# A minibinder against 3-dehydroquinate dehydratase

Target, 3-dehydroquinate dehydratase from Bacillota: MAEAAAAVGLWLAVVNGPNLGRLGRREPGIYGTESWEAIQARLERWWRPRGVALEFFQSNHEGRLVDYLEAAADRGCGGVALNPGALTHQSYVLADCLRALPMPVVEVHLSNIFAREDFRARSLTAPAAWGQVSGLGWLGYHLALEALWRRQRPGGEAEA

Starting binder, 83 residues: SYDDENGRITSVKVYIDDDGDEVLIVKVLDGKAKPHPFNASKLLAELMNSIIKVLNDEDILSYEAEIRKRPDGFIQIIIRELN

Folding the sequences together gives this model.
Amino acid sequence: MAEAAAAVGLWLAVVNGPNLGRLGRREPGIYGTESWEAIQARLERWWRPRGVALEFFQSNHEGRLVDYLEAAADRGCGGVALNPGALTHQSYVLADCLRALPMPVVEVHLSNIFAREDFRARSLTAPAAWGQVSGLGWLGYHLALEALWRRQRPGGEAEA
Amino acid sequence: SYDDENGRITSVKVYIDDDGDEVLIVKVLDGKAKPHPFNASKLLAELMNSIIKVLNDEDILSYEAEIRKRPDGFIQIIIRELN
């Protein structure tokens, strides 16, 4: 298909774990919680002109997240912005999946509860990720994608 | 008091901490900061300038942004809005 050839550049996945399908309650401060659909629309509007294709996935089911990530890798996914929700502290299965992925993962947390603390030592999934972003609500996804794009863009340098 | 081709950047800290992490911390107060040639590794400097651009576009005008890079390559971005 001509569209598949046109999408040969970079594509990135934005993945939300359990209970994150209900994003969009309140905005705490300037960057309150927007709906998952609104976040998708804002990210699409920003990244489409930059030539980056985005795919969005959310599941409350650990196994479906693993299946999705493995399938994304098989389809040539260039990177993942992952908010694992509560699985951050509980899922050795997800952590093992992330360690095996060939593309970088940036872990996203919407609140700044653990700023400058050893959050990575308490997260099962963070050690398997390339990096993490916290403290900016929905903009955390955007900044995670920015980091991934800079690492993975054509002609760019892998500086990790 | 930070003089200011750079808009509102009031503090820049760059150092290697006790764990070997490269750390870049930027504080911006009450305005939009301009891109700055941070004296840090290329990845951290470019990423910080991207952060500044994003925050300007969203009219976040007072914040502290920190990027840490561990020796194994792990990147942590922590941003705290001030006020």

The site has two main parts. Binder helix 1 lies against a target helix carrying H142, L143, E146, A147 and R150. Alongside it, binder strand 4 pairs through backbone hydrogen bonds with target W130, Q132 and S134, while strand 3 approaches target R116 and R120.

All structures and binding effects described here are computed, not measured. Each step makes one or more replacements in the best design so far, called the incumbent.

## The strand edge and the helix beside it

The first step is F74→I in binder strand 4, where the phenylalanine rests against target R120 and the stretch from A129 to Q132. Once it is introduced, the predicted interaction weakens, and the incumbent stays. The variant cannot be placed reliably on the target. A short, branched side chain probably cannot cover the surface that the ring spans.

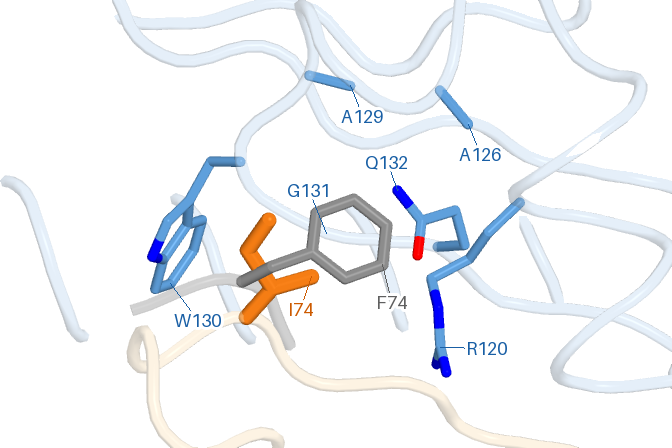
F74→I beside target R120 and A129 to Q132, with the old side chain gray, the new one orange and target residues blue. Only one of the repeated predictions is pictured each time, with dashes for its possible hydrogen bonds; the text counts only contacts that most of the models share.

The second step combines L43→V and I51→W in helix 1 with E66→W in strand 3. Binder L43 grazes target W130, I51 sits against target L143, and E66 forms a salt bridge with target R116. The modelled interface is likely worse than the incumbent's, and the set is dropped. No dependable bound arrangement emerges. Tryptophan at 51 may crowd the facing helices, but the three effects cannot be separated.

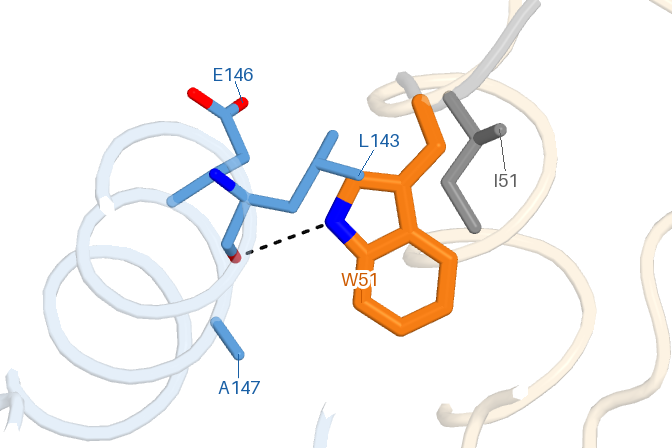
I51→W with target L143, E146 and A147.

K42→E reverses the charge of a helix 1 lysine that only brushes target E157. The variant is predicted to bind about as tightly as the incumbent, which is retained. Binder E42 finds no lasting partner, while farther along the helix D57 settles against target W46. The lysine apparently contributes little.

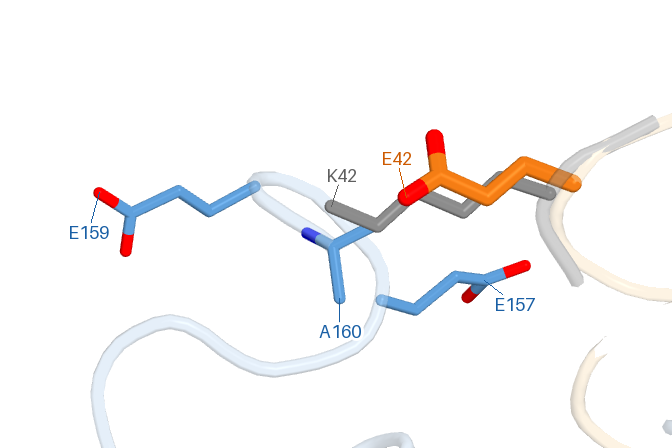
K42→E near target E157, E159 and A160.

I78→Y puts an aromatic ring in strand 4, where the isoleucine leans on target R116. The computed association is on par with the incumbent's, so I78 stays. The tyrosine skims target N112, R116 and S134. Binder R70 loses its contact with target R120, and binder Q76 its hydrogen bond to target Q132. The added bulk seems to find no snug seat.

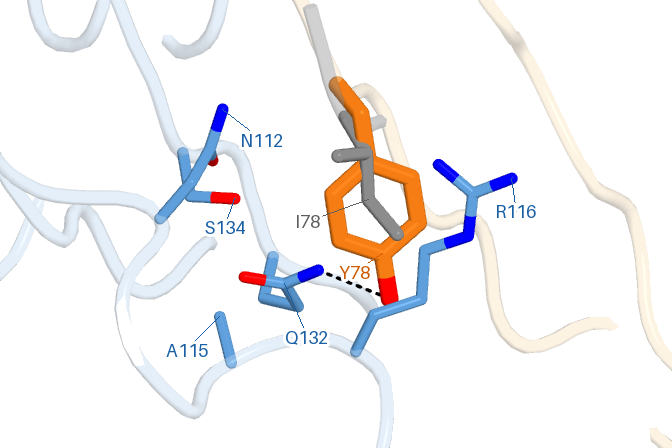
I78→Y among target N112, R116, Q132 and S134.

The fifth step joins E46→Q in helix 1 to G73→K and F74→Q in strand 4. Binder E46 forms a salt bridge with target R150, the G73 backbone hydrogen-bonds to target W130, and F74 covers the adjoining surface. With these replacements, the modelled complex seems just as tightly bound, and none is kept.

Binder Q46 and K73 make only glancing contacts, and both the E66 salt bridge and the I78 contact with target R116 disappear. Binder Q74, however, hydrogen-bonds to the backbone of target A126 and A129. Polar bonds may compensate for the missing ring, though Q74 is not tested alone.

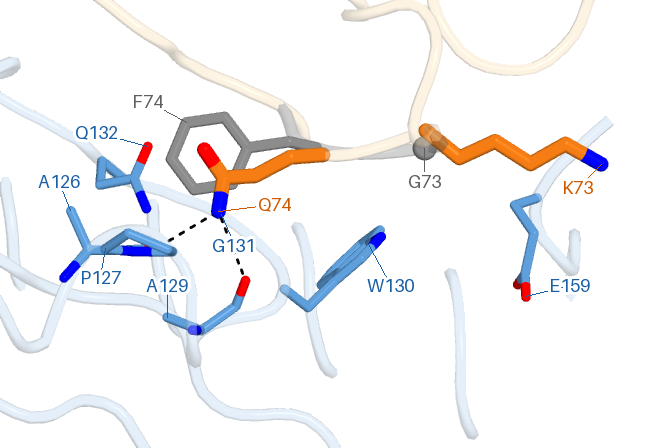
F74→Q and G73→K with target A126, A129, W130 and E159.

K42→Y exchanges the helix 1 lysine that brushes target E157 for an aromatic residue. Once it is introduced, the predicted interaction persists essentially unaltered, and the incumbent stands. The ring lies against target E159, in a loop near the chain end that may be too mobile to reward packing.

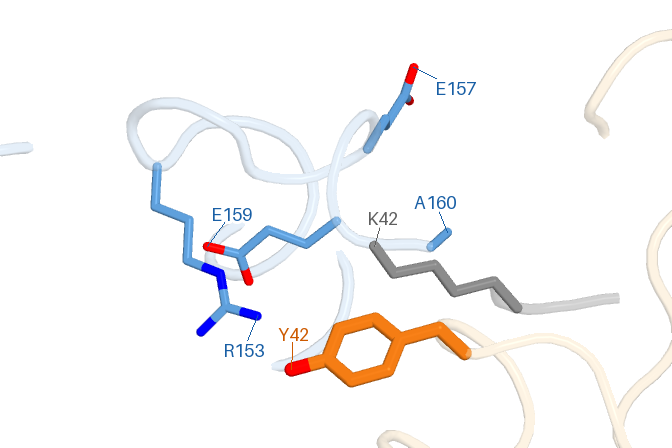
K42→Y near target R153, E157 and E159.

The seventh step makes S50→A in helix 1 together with G73→L and F74→D. Binder S50 hydrogen-bonds to target E146 and R150, while G73 and F74 meet the target around W130. The computed interface is likely equal to the incumbent's, and the set is not adopted.

Binder A50 meets the serine's partners only lightly, L73 preserves the backbone bond to target W130, and D74 forms a salt bridge with target R120. Target R116 again loses its salt bridge to binder E66 and its packing with I78. The new charge pair plausibly offsets lost packing, but opposing effects could be hidden in the combination.

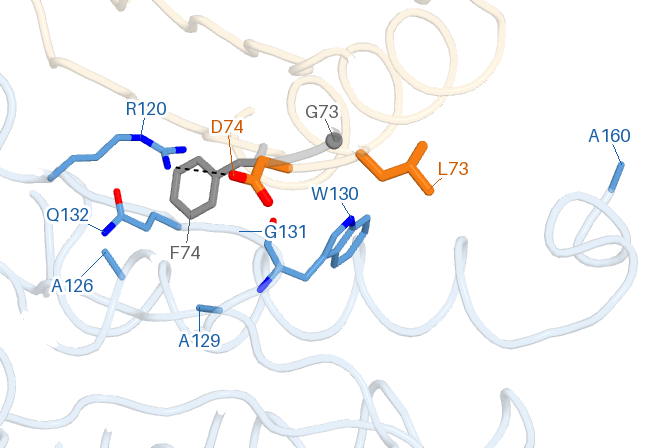
F74→D and G73→L with target R120, A129, W130 and Q132.

K42→G removes the helix 1 side chain that lightly touches target E157. This variant is expected to bind as tightly as the incumbent, so the lysine remains. Glycine makes no persistent contact. Binder F74 trades target R120 for A126, R70 also leaves target R120, and the E66 salt bridge lapses. Similar outcomes for glutamate, tyrosine and glycine suggest that position 42 is peripheral to recognition.

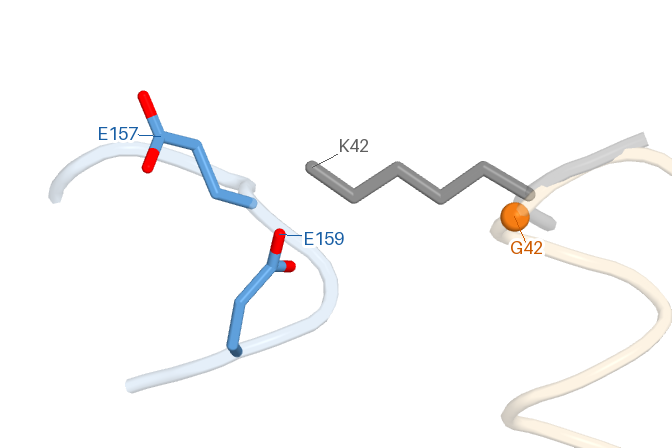
K42→G near target E157 and E159.

## Strand 3 and the far end of the helix

E66→K places a positive charge in strand 3, where the glutamate pairs with target R116. The predicted association is level with the incumbent's, and the replacement is set aside. The lysine just reaches target E117, and binder I78 slips off target R116. The original salt bridge appears dispensable, as is common where water competes for both charges.

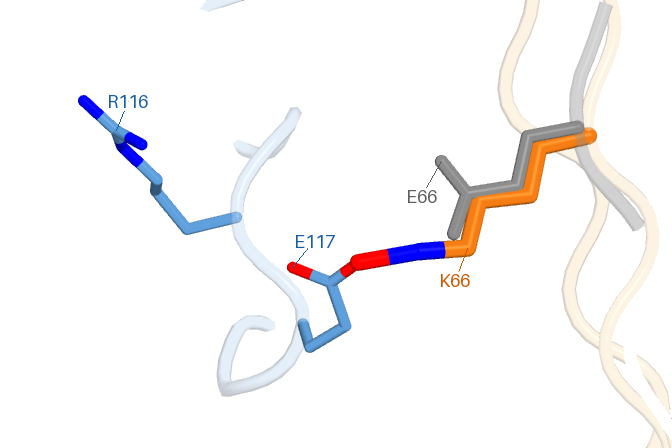
E66→K beside target R116 and E117.

E58→V alters the end of helix 1, where the glutamate forms a salt bridge with target R42 and lies against target W138 and L139. With valine, the modelled complex seems no more or less tightly bound, and E58 stays. Binder V58 contacts target Y31, and binder I60 gains contact with target L136. New nonpolar packing may balance what is lost.

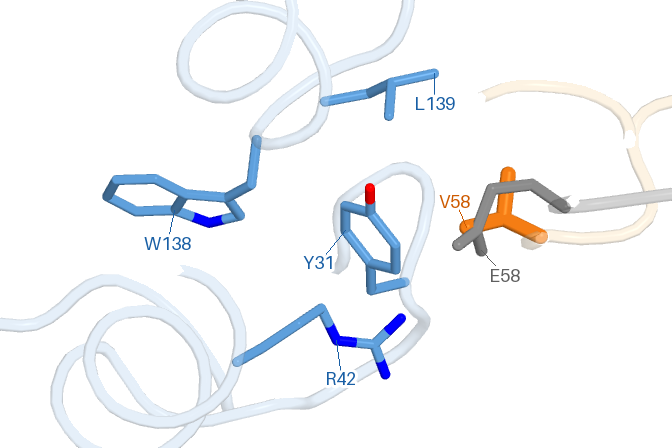
E58→V with target Y31, R42, W138 and L139.

K69→V changes a strand 3 residue with no sustained contact with the target. Once it is introduced, the computed interaction is about the same, leaving the incumbent in place. Valine does not engage the target either. Binder E66 loses its salt bridge and I78 its packing with target R116, which again suggests that these contacts matter little.

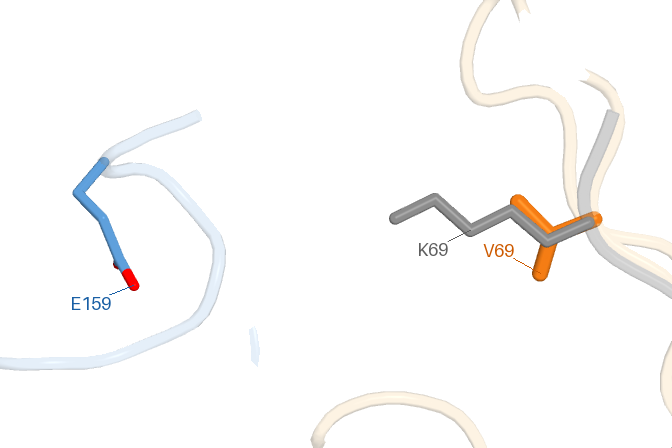
K69→V with target E159.

## The helix face and the paired strand

V54→I adds one carbon to a helix 1 side chain that rests on target H142 and L143. The predicted interface is likely better than the incumbent's, and this variant becomes the new incumbent. Isoleucine keeps both contacts and also reaches target W46 and E146, although the binder's E66 salt bridge is lost. The likely explanation is that it fills space valine leaves open, without changing the nonpolar character of the position.

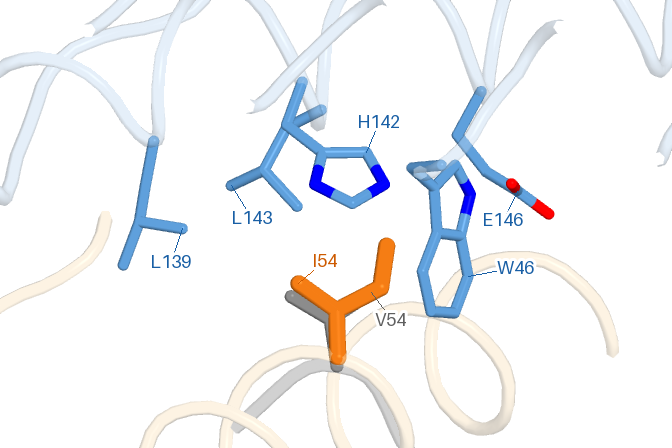
V54→I among target W46, H142, L143 and E146.

The thirteenth step adds R70→K in strand 3 and I75→L and I79→V in strand 4. Binder R70 lies against the like-charged target R120. Binder I75 pairs its backbone with target W130 and Q132 and rests on the tryptophan. In this incumbent, I79 pairs with the backbone of target S134 and touches target L136 and L143. The variant is predicted to bind more tightly, and all three replacements are carried forward.

Binder K70 still touches target R120, and L75 retains the isoleucine's contacts. Binder V79 gives up target L143 but keeps the others and adds a backbone hydrogen bond to target N112. Eased repulsion or a better-seated strand could account for the gain, but no single replacement can be credited.

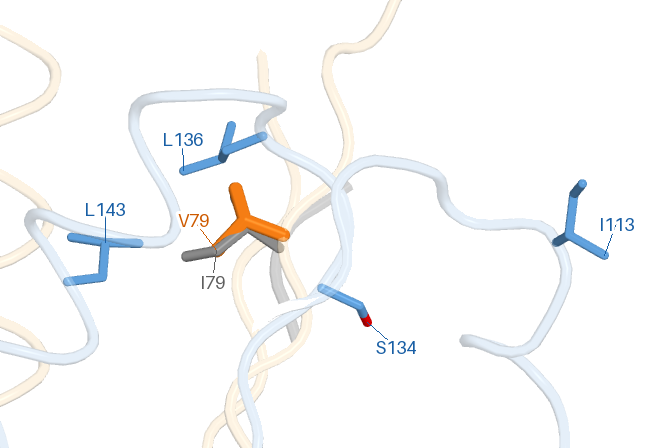
I79→V with target I113, S134, L136 and L143.

S50→G removes the helix 1 side chain that hydrogen-bonds to target E146 and R150 and presses against the former. For the binder carrying it, the predicted association is strongly favored over the incumbent's, and the variant takes its place. Glycine makes only faint contact with those two residues, and binder F74 loses a contact with target A126.

The contacts do not explain so large a gain, particularly as glycine usually destabilizes a helix. Having no side chain may let the helices fit together more comfortably. Alanine, which retains a methyl group, brings no predicted gain in the seventh step, although its two companion replacements blur that comparison.

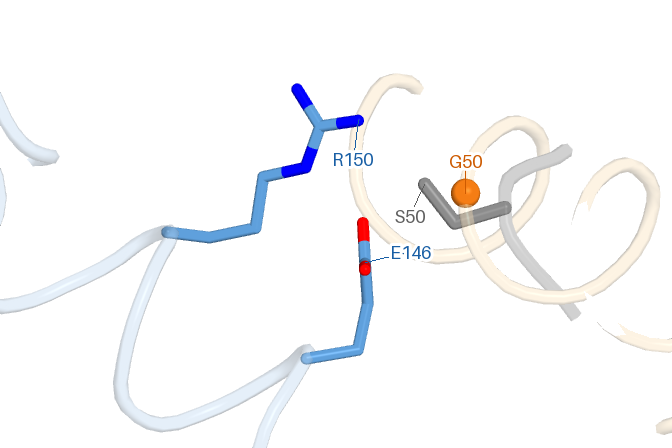
S50→G opposite target E146 and R150.

I78→M puts a flexible side chain in strand 4, where the isoleucine now rests on target A115. With methionine, the modelled complex seems just as tightly bound, and the incumbent is kept. The new side chain grazes target F114 and S134, while binder L55 and I60 lose contact with target L136 and L139, respectively. Like tyrosine, methionine appears to find no pocket here.

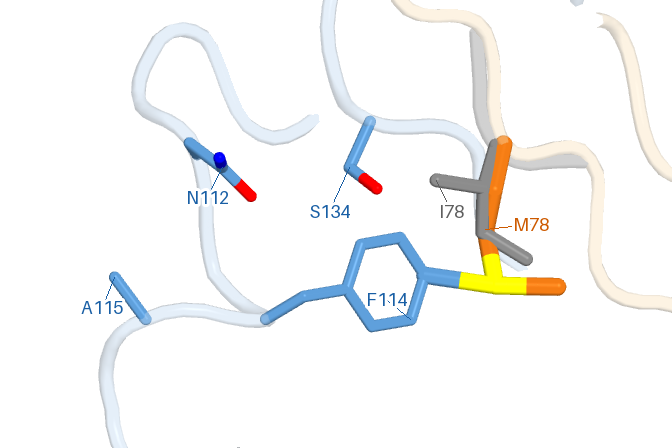
I78→M near target F114, A115 and S134.

## The interface as a whole

The best design carries S50→G, V54→I, R70→K, I75→L and I79→V. Its interface is modelled with confidence, and its predicted binding is far better than that of the starting binder.

Final sequence: SYDDENGRITSVKVYIDDDGDEVLIVKVLDGKAKPHPFNASKLLAELMNGIIKILNDEDILSYEAEIRKKPDGFLQIIVRELN

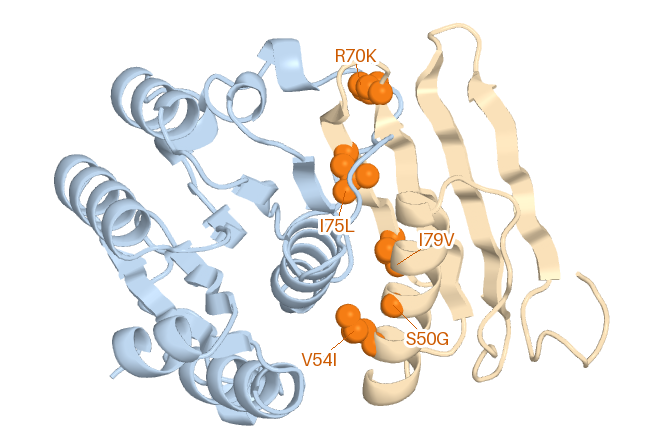
The whole final complex, with the target pale blue, the binder pale orange and the side chains that differ from the start as orange spheres.

The predictions favor a binder that offers this target a pairing strand and a closely fitted helix. On the strand, binder L75, I77 and V79 bond to the backbone of target W130, Q132 and S134, and lay aliphatic side chains on target W130, V133 and L136. Position 74 suits phenylalanine. Glutamine and aspartate, which find polar partners, are tolerated there in combination with other replacements.

On the helix, binder L47, I51, I54 and L55 form a nonpolar face against target A147, L143, H142, W46 and L136. Salt bridges flank the interface, from binder E46 to target R150 and R153, E58 to target R42, and D72 to target R120. The replacements tried at binder positions 42, 58, 66, 69 and 78 make little predicted difference when introduced singly.

The predictions argue against isoleucine at 74 and against the combination of valine at 43 with tryptophans at 51 and 66. They most clearly favor glycine over serine at 50 and isoleucine over valine at 54, which means less bulk at one turn of the helix and slightly more at the next.